Engineer: The target is a lipocalin-like domain-containing protein from Sphingomonadaceae, and its binding site poses a mixed chemical problem. Greasy and aromatic side chains sit right beside several arginines, with a few acids close by. A binder has to cover the grease without leaving those charges unanswered. The target sequence is: MAERFIGEPILADLTDTERFCGSWALVSWERFRDGAFLEYPLGSAPVGLLTYDPAGFMQVQMVARARSLPTFRNPRDAAHASLRDQQPPPAQALELTRAYQSFAGYAGRFEVDEASQVIRHHLWTGIDPRLVAAVQERVYRFVDDDTLILRIRPYPVEGVAHHDVILWRRVTAATLRDADVDRRPISGSDVAT

Engineer: The binder is a 63-residue miniprotein, and this is the starting sequence: MSRRSRRRLPARVRLTPVGSNEPVVAEVDLYDVELLALVPIDDFGRIDAKVRIAGREYYMRFL

This is the structural model for those sequences.
């Protein structure tokens, strides 16, 4: 009797909502076209953090690992520069496009539908204003307690089915120690040159 | 105004010709790229850039 209470944890049937709770590091994001690998939307070594909390909120940021610093000048610097130092508006727009394309981020509430194996994100904010009030559906699968796959169901692009697979690893002390996350700007060691 | 000295703003990009599904990887000078439109592509809030380079139209993504 006593050994049962002390020596063996009772394996609780966690709800999938409870299993989602915590923080998850991005491992990979892959896009497929007609079942064949197409691309890495944020490159082959993206960085990201996804958090679900017990109060029912979620947030995520995903970035390409190496991001170029924009070369365009802020308005204060422009007051002191000749016209030759100013970046033309079209190139500035493209540098902003580069920054935009290398990042995805949004936040909202979540709910889990265990019967369909779908998690729904009810967004209130994101990098694209159209994400406000959007509902994202992700088919989920826990590979184990620390490994999560989120999938976007097949969708047509020019008549060809595409789908996405996003692999997440639960943040632990081992995950933090092994993660090669560079918090400095792109080429941070080169900033001074 | 004379042509500017060629300030270069190189970038590695993936270009998909409009009307094609065969992308190519290239290095382009952003000063030679004309931005035509920004096109939403997924529910993550990501976009493609529709551009013109040397008279041809592409969807462009930075690498």
């Amino acid at each position: 009797m006593a050994e049962r209470f002390i020596g063996e944890p009772i394996l609780a049937d966690l709800t999938d909502t409870e299993r989602f709770c915590g923080s998850w590091a991005l491992v990979s994001w892959e896009r497929f076209r007609d079942g064949a690998f197409l691309e890495y939307p944020l490159g082959s070594a993206p960085v990201g953090l996804l958090t679900y909390d017990p109060a029912g909120f979620m947030q995520v940021q995903m970035v390409a690992r190496a991001r170029s610093l924009p070369t365009f000048r802020n308005p204060r610097d422009a007051a002191h520069a000749s016209l030759r130092d100013q970046q033309p508006p079209p190139a500035q727009a493209l540098e902003l496009t580069r920054a935009y394309q290398s990042f995805a981020g949004y936040a909202g509430r979540f709910e889990v539908d265990e019967a369909s194996q779908v998690i729904r994100h009810h967004l209130w904010t994101g990098i694209d204003p159209r994400l406000v009030a959007a509902v994202q559906e992700r088919v989920y699968r826990f590979v184990d307690d620390d490994t999560l796959i989120l999938r976007i169901r097949p969708y047509p692009v020019e008549g060809v089915a595409h789908h996405d697979v996003i692999l997440w690893r639960r943040v632990t002390a081992a995950t933090l120690r092994d993660a090669d996350v560079d918090r400095r700007p792109i080429s941070g060691s080169d900033v001074a040159t | 105004m004379s042509r500017r000295s060629r300030r270069r703003l190189p970038a590695r990009v993936r270009l998909t010709p409009v009307g094609s599904n065969e992308p190519v990887v290239a290095e382009v000078d952003l000063y030679d790229v004309e931005l035509l439109a920004l096109v939403p592509i997924d529910d993550f809030g990501r976009i493609d850039a529709k551009v013109r380079i040397a008279g041809r139209e592409y969807y462009m993504r930075f690498l």

Analyst: One caution covers everything here: the structures and the binding effects are all computed, and however plausible they look, they remain predictions. Whether any of these designs really binds is unknown. In the modelled starting complex, binder L30, V33, L35 and F62 gather around target L94. Binder D42 and D43 face target R31 and R138, and binder R14 and R61 pair with target E39.

Engineer: Start with L9A. L9 is in a loop and rests against target E95. Does trimming it to alanine disrupt the binder's association with the target?

Analyst: No, predicted association is essentially unaffected, and the parent sequence stays as it is. A9 has no steady target contact, and nearby N21 also lets go of target R33. A leucine against a charged glutamate is probably a weak partnership, so little is lost with it.

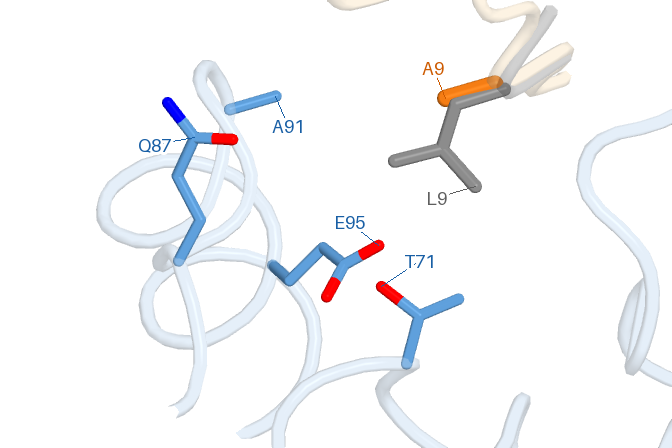
Close-up of L9A, with the old side chain gray, the new one orange, and target T71, Q87, A91 and E95 blue. The close-ups each come from a single predicted structure, whose polar contacts are dashed; the text goes by what most predictions agree on, which may be fewer bonds.

Engineer: Next, a double swap, D43I with F62N. Loop residue D43 has a salt bridge to target R138, and its backbone hydrogen-bonds to target Q136. F62, on the last strand, covers target L94, T97 and R98. Real talk, is this pair bad news for binding?

Analyst: Yes, binding is predicted to suffer, so neither swap is kept. The model gives no trustworthy placement for the new side chains. The pair removes a negative charge facing an arginine and an aromatic ring covering a leucine, and either loss could plausibly hurt. This design can't say which matters more.

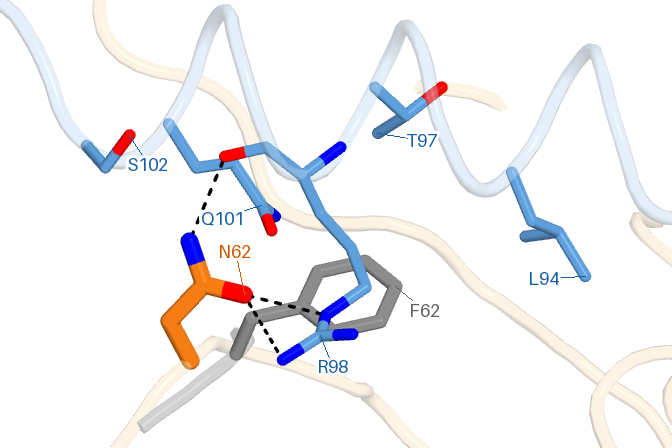
Close-up of F62N, old side chain gray and new one orange, with target L94, T97, R98, Q101 and S102 blue.

Engineer: Then take D43 alone, as D43Y. The aspartate's salt bridge to target R138 gives way to a large aromatic ring. Tell me if that compromises binding.

Analyst: Yes, binding is predicted to be compromised, and the parent sequence keeps D43. The new pose is again too uncertain to read contacts from. The likely reason is charge: tyrosine is polar at its tip, but it can't replace the aspartate's negative charge beside R138.

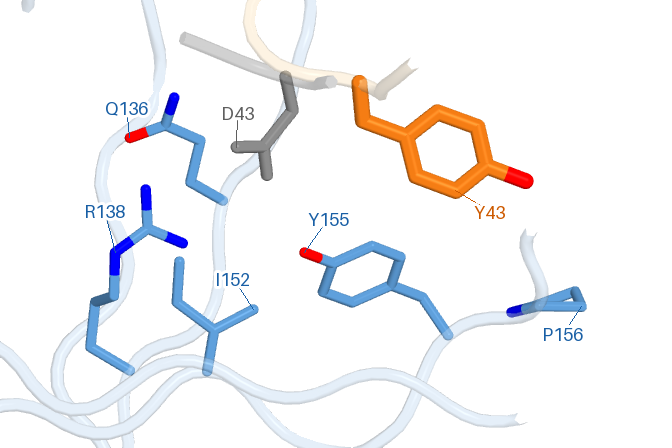
Close-up of D43Y, old side chain gray and new one orange, with target Q136, R138, I152, Y155 and P156 blue.

Engineer: Now L30N together with F62L. Loop residue L30 packs against target L94, the same leucine that F62 helps cover along with T97 and R98. Quick question: does this pair make the binder bind the target better?

Analyst: No, it is predicted to bind far worse, and both swaps are dropped. There is no reliable pose to inspect. Both changes fall on the cluster around target L94, one putting a polar side chain there and the other removing a ring, so a weaker greasy contact is a fair inference. The two effects can't be separated.

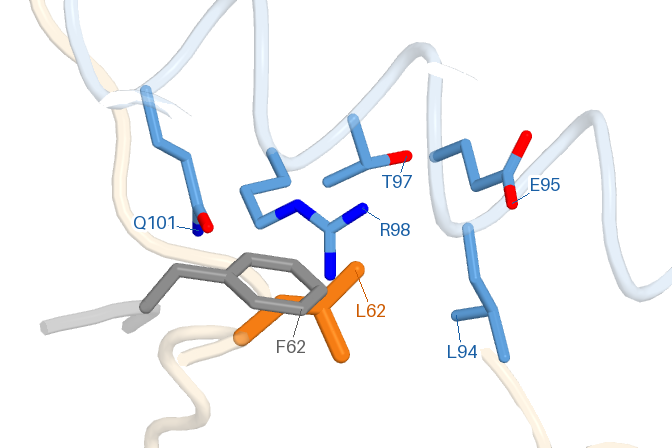
Close-up of F62L, old side chain gray and new one orange, with target L94, E95, T97, R98 and Q101 blue.

Engineer: Another pair: L38V and D43R. L38 only grazes target T97, while D43 has its salt bridge to R138 and its backbone bond to Q136. Does this disrupt the association?

Analyst: Yes, association is predicted to be disrupted, and the parent sequence is unchanged. The contacts can't be read with confidence. D43R would set a positive charge near the target's own arginine, which should repel, but L38V came along with it and its share is unknown.

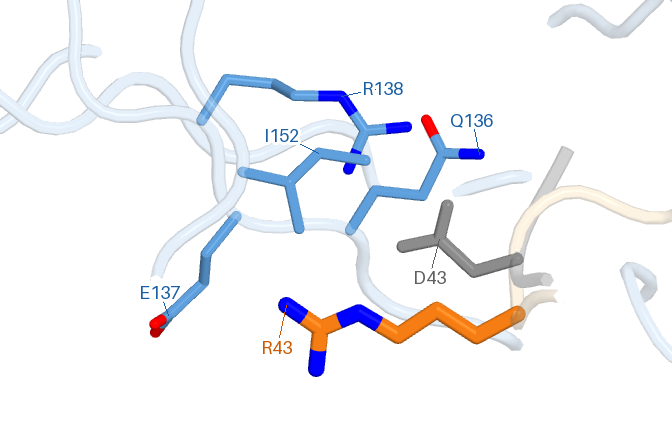
Close-up of D43R laid onto the earlier design's pose, old side chain gray and new one orange, with target Q136, E137, R138 and I152 blue.

Engineer: On the last strand, M60 makes a backbone hydrogen bond to target Q101. Real talk, is M60H bad news for binding?

Analyst: Yes, and by a wide margin: binding is predicted to suffer badly, so M60 stays. The contacts don't explain why. The one listed contact comes from the backbone, which histidine also has, and the new pose is not dependable.

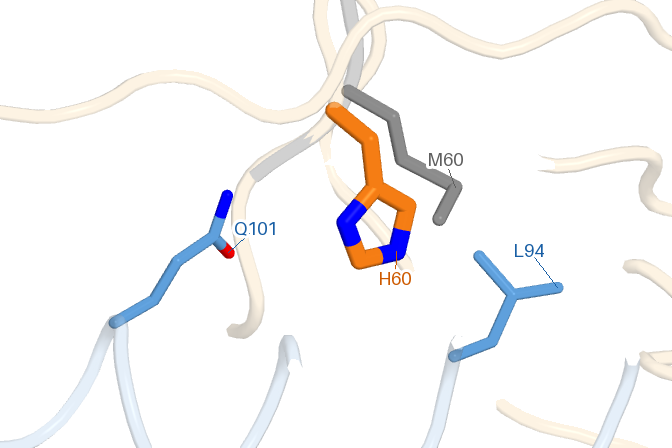
Close-up of M60H laid onto the earlier design's pose, old side chain gray and new one orange, with target L94 and Q101 blue.

Engineer: Look at R46 in the loop. It lies on target W29 and P41 and hydrogen-bonds to P41's backbone, but its positive charge is close to target R31. Tell me if R46Q compromises binding.

Analyst: It doesn't; it is predicted to strengthen binding greatly, so Q46 joins the parent sequence. Q46 still packs on W29, and its side chain now hydrogen-bonds to the backbone of target F103. Neighbouring D42 also gains contact with target Y155. The likely gain is relief from repulsion, since glutamine stays polar but carries no charge to clash with R31.

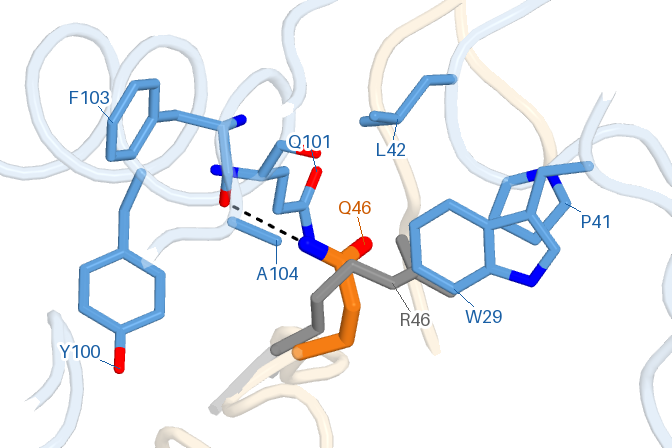
Close-up of R46Q, old side chain gray and new one orange, with target W29, P41, L42, Y100, Q101, F103 and A104 blue.

Engineer: With Q46 in place, try D43S. It trades the aspartate that pairs with target R138 for a small, neutral, polar residue. Quick question: does it make the binder bind better?

Analyst: No, it is predicted to bind worse, and D43 stays. S43 keeps the backbone bond to target Q136 and hydrogen-bonds to R138, but the salt bridge is gone. Several neighbouring contacts also fade, including Q46 with F103. A neutral hydrogen bond is probably a poor substitute for opposite charges here.

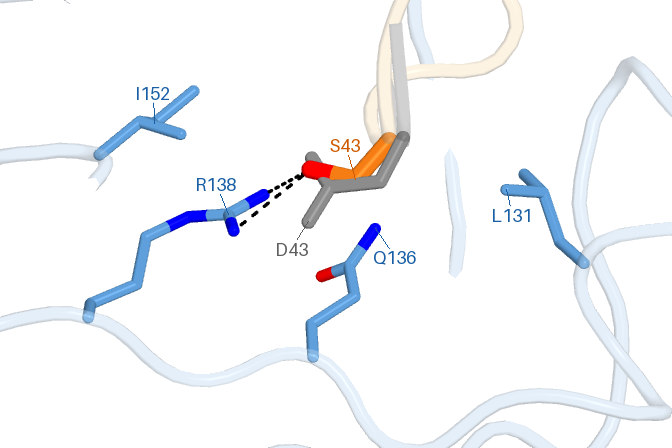
Close-up of D43S, old side chain gray and new one orange, with target L131, Q136, R138 and I152 blue.

Engineer: A pair at separate places: R6G and I47A. R6, in the binder's helix, has no steady target contact. I47, on a strand, packs on target Y100 and makes a backbone bond to target Q101. Does the pair disrupt the association?

Analyst: No, association is predicted to be promoted, and both swaps carry forward. A47 keeps the backbone bond to Q101 but loses the packing on Y100, while Q46's side chain shifts from F103's backbone to Q101's. The contacts don't account for the gain, and neither swap can claim it alone.

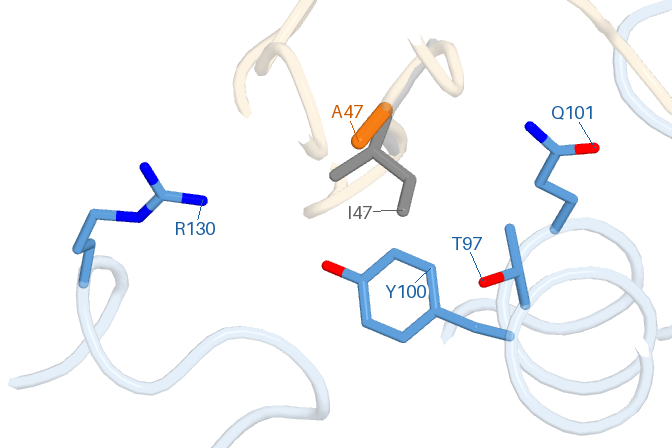
Close-up of I47A, old side chain gray and new one orange, with target T97, Y100, Q101 and R130 blue.

Engineer: D42 forms a salt bridge with target R31. Real talk, is D42L, a greasy side chain of similar size, bad news for binding?

Analyst: Yes, binding is predicted to suffer severely, so D42 remains. L42 does pack on target Y155, and binder Y59 picks up a hydrogen bond to target E158. Neither makes up for the loss, probably because R31 is left without its negative partner.

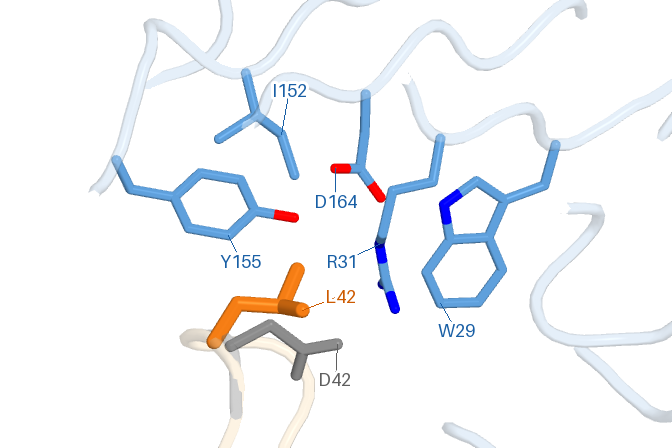
Close-up of D42L, old side chain gray and new one orange, with target W29, R31, I152, Y155 and D164 blue.

Engineer: Back to position 9, where the leucine now touches target T71 as well as E95. Tell me if L9N compromises binding.

Analyst: No, binding is predicted to stay intact, at about the same level, and the parent sequence keeps L9. N9 hydrogen-bonds to E95, and N21 gains a backbone bond to target R33. Those polar contacts probably do little more than replace the packing they cost.

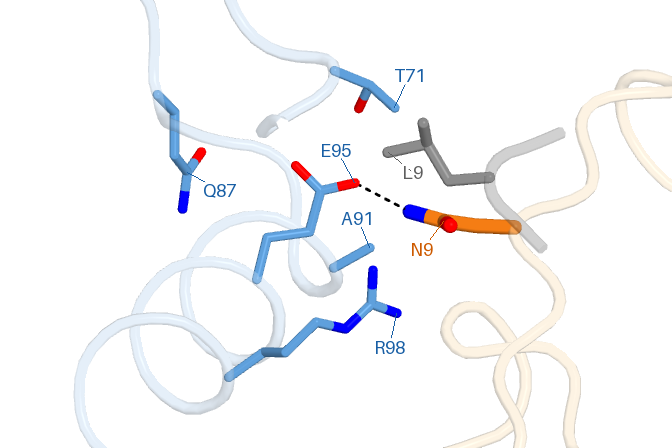
Close-up of L9N, old side chain gray and new one orange, with target T71, Q87, A91, E95 and R98 blue.

Engineer: Two neighbours at once: G45A and Q46S. G45 makes a backbone bond to target Y100. Q46 packs on target W29 and its side chain bonds to Q101's backbone. Quick question: does the pair make the binder bind better?

Analyst: No, it is predicted to bind far worse, and neither swap is kept. A45 loses the bond to Y100 and only brushes target L131, while S46 hardly reaches R31. Serine is shorter than glutamine, which may explain its lost contacts, but the damage can't be divided between the two.

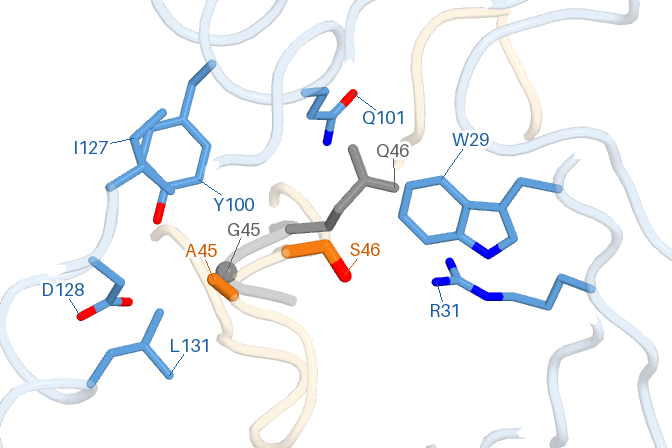
Close-up of G45A and Q46S, old side chains gray and new ones orange, with target W29, R31, Y100, Q101, I127, D128 and L131 blue.

Engineer: Y31, in a loop, packs on target P88 and A91. Does Y31S disrupt the association?

Analyst: No, association is predicted to be about unchanged, and the parent sequence keeps Y31. S31 has no steady contact with the target. Elsewhere, L35 reaches target A93 and R61 packs on Q101, which may offset the lost ring.

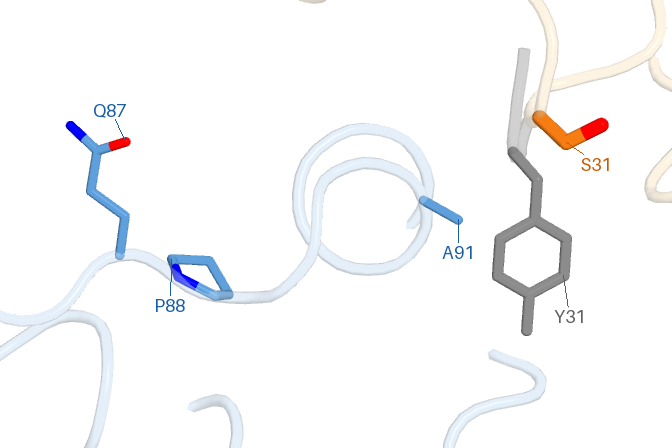
Close-up of Y31S, old side chain gray and new one orange, with target Q87, P88 and A91 blue.

Engineer: R7 sits in a loop and only skims target D85. Real talk, is R7A bad news for binding?

Analyst: No, it's neutral news: predicted binding is about the same, and R7 stays. A7 touches nothing steadily. The charges are opposite, but so loose a contact probably contributes little.

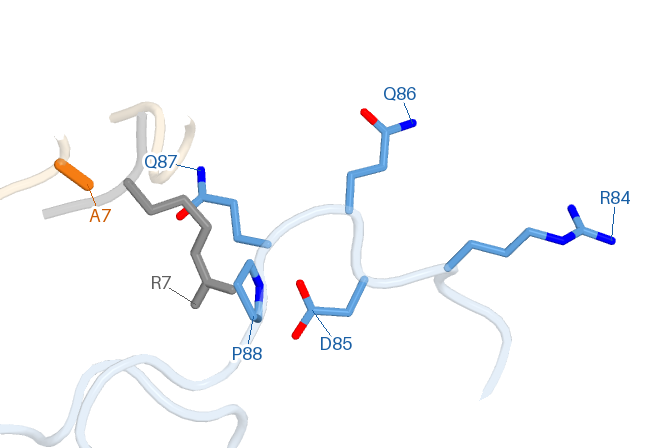
Close-up of R7A, old side chain gray and new one orange, with target R84, D85, Q86, Q87 and P88 blue.

Engineer: F44 is the loop's big greasy anchor, spread over target W29, M62, Y106, R138, I152, D164 and I166. Tell me if F44L compromises binding.

Analyst: It doesn't; binding is predicted to strengthen, and L44 enters the parent sequence. L44 touches fewer residues, keeping W29, Y106 and I152. Around it, I41 now packs on target V157, and Y59 bonds to E158. Perhaps the smaller side chain lets its neighbours settle better; the pocket evidently doesn't need a ring in the model.

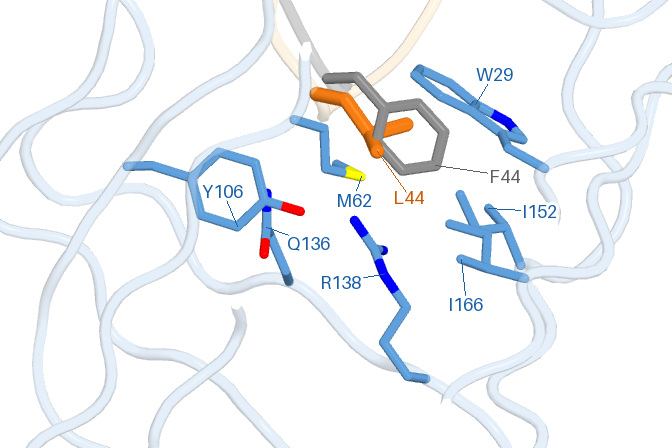
Close-up of F44L, old side chain gray and new one orange, with target W29, M62, Y106, Q136, R138, I152 and I166 blue.

Engineer: Now D43E with M60F. D43 holds its salt bridge to target R138 and its backbone bond to Q136, and M60 has its backbone bond to Q101. Quick question: does the pair make the binder bind better?

Analyst: No, it is predicted to bind far worse, and both swaps are rejected. E43 keeps the salt bridge but loses the backbone bond to Q136. F60 keeps its own backbone bond and even adds packing on target L94. Glutamate's extra length may suit this spot poorly, but the pair leaves that unproven.

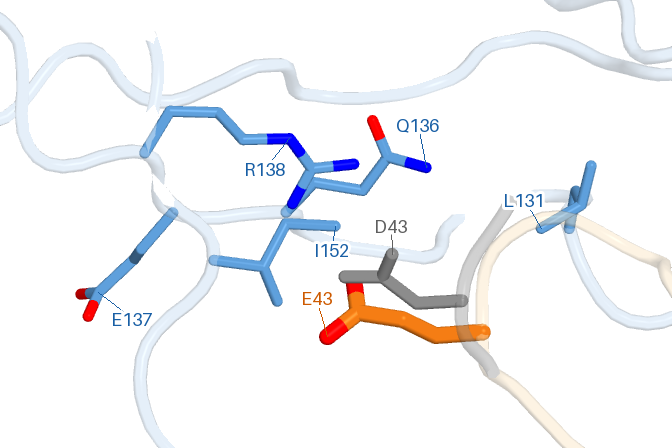
Close-up of D43E, old side chain gray and new one orange, with target L131, Q136, E137, R138 and I152 blue.

Engineer: Which sequence comes out on top?

Analyst: The parent sequence after F44L, which carries R6G, F44L, R46Q and I47A. It is predicted to bind far better than the starting design. The best design is: MSRRSGRRLPARVRLTPVGSNEPVVAEVDLYDVELLALVPIDDLGQADAKVRIAGREYYMRFL

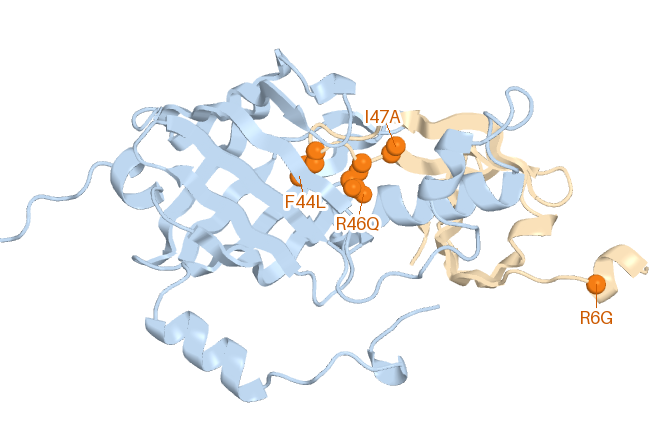
The whole final complex, target pale blue and binder pale orange, with the side chains that differ from the start shown as orange spheres.

Engineer: So what does this target want from a binder?

Analyst: The predictions favor acids facing the target's arginines. Position 42 wants aspartate for R31, since leucine there costs a great deal. Position 43 also wants aspartate, for R138: tyrosine and serine each fare worse alone, and isoleucine, arginine and glutamate fare worse in pairs.

Position 46 favors a neutral polar side chain long enough to lie on W29, and glutamine beats arginine, whose charge sits near R31. Serine looks poor there, though it was tried only alongside G45A, so keeping G45 is sensible rather than proven. Position 44 wants grease for W29, Y106 and I152, with leucine favored over phenylalanine.

Around L94, keep the greasy L30 and F62, with the doubt that their replacements came only in pairs. Keep M60 too: histidine is strongly disfavored, for reasons the contacts don't show. Alanine at 47 is acceptable, at least alongside R6G. Positions 7, 9 and 31 tolerate the changes tried, so they are freer to vary. Above all, avoid putting positive charge beside R31 or R138, or stripping away the acids that answer them.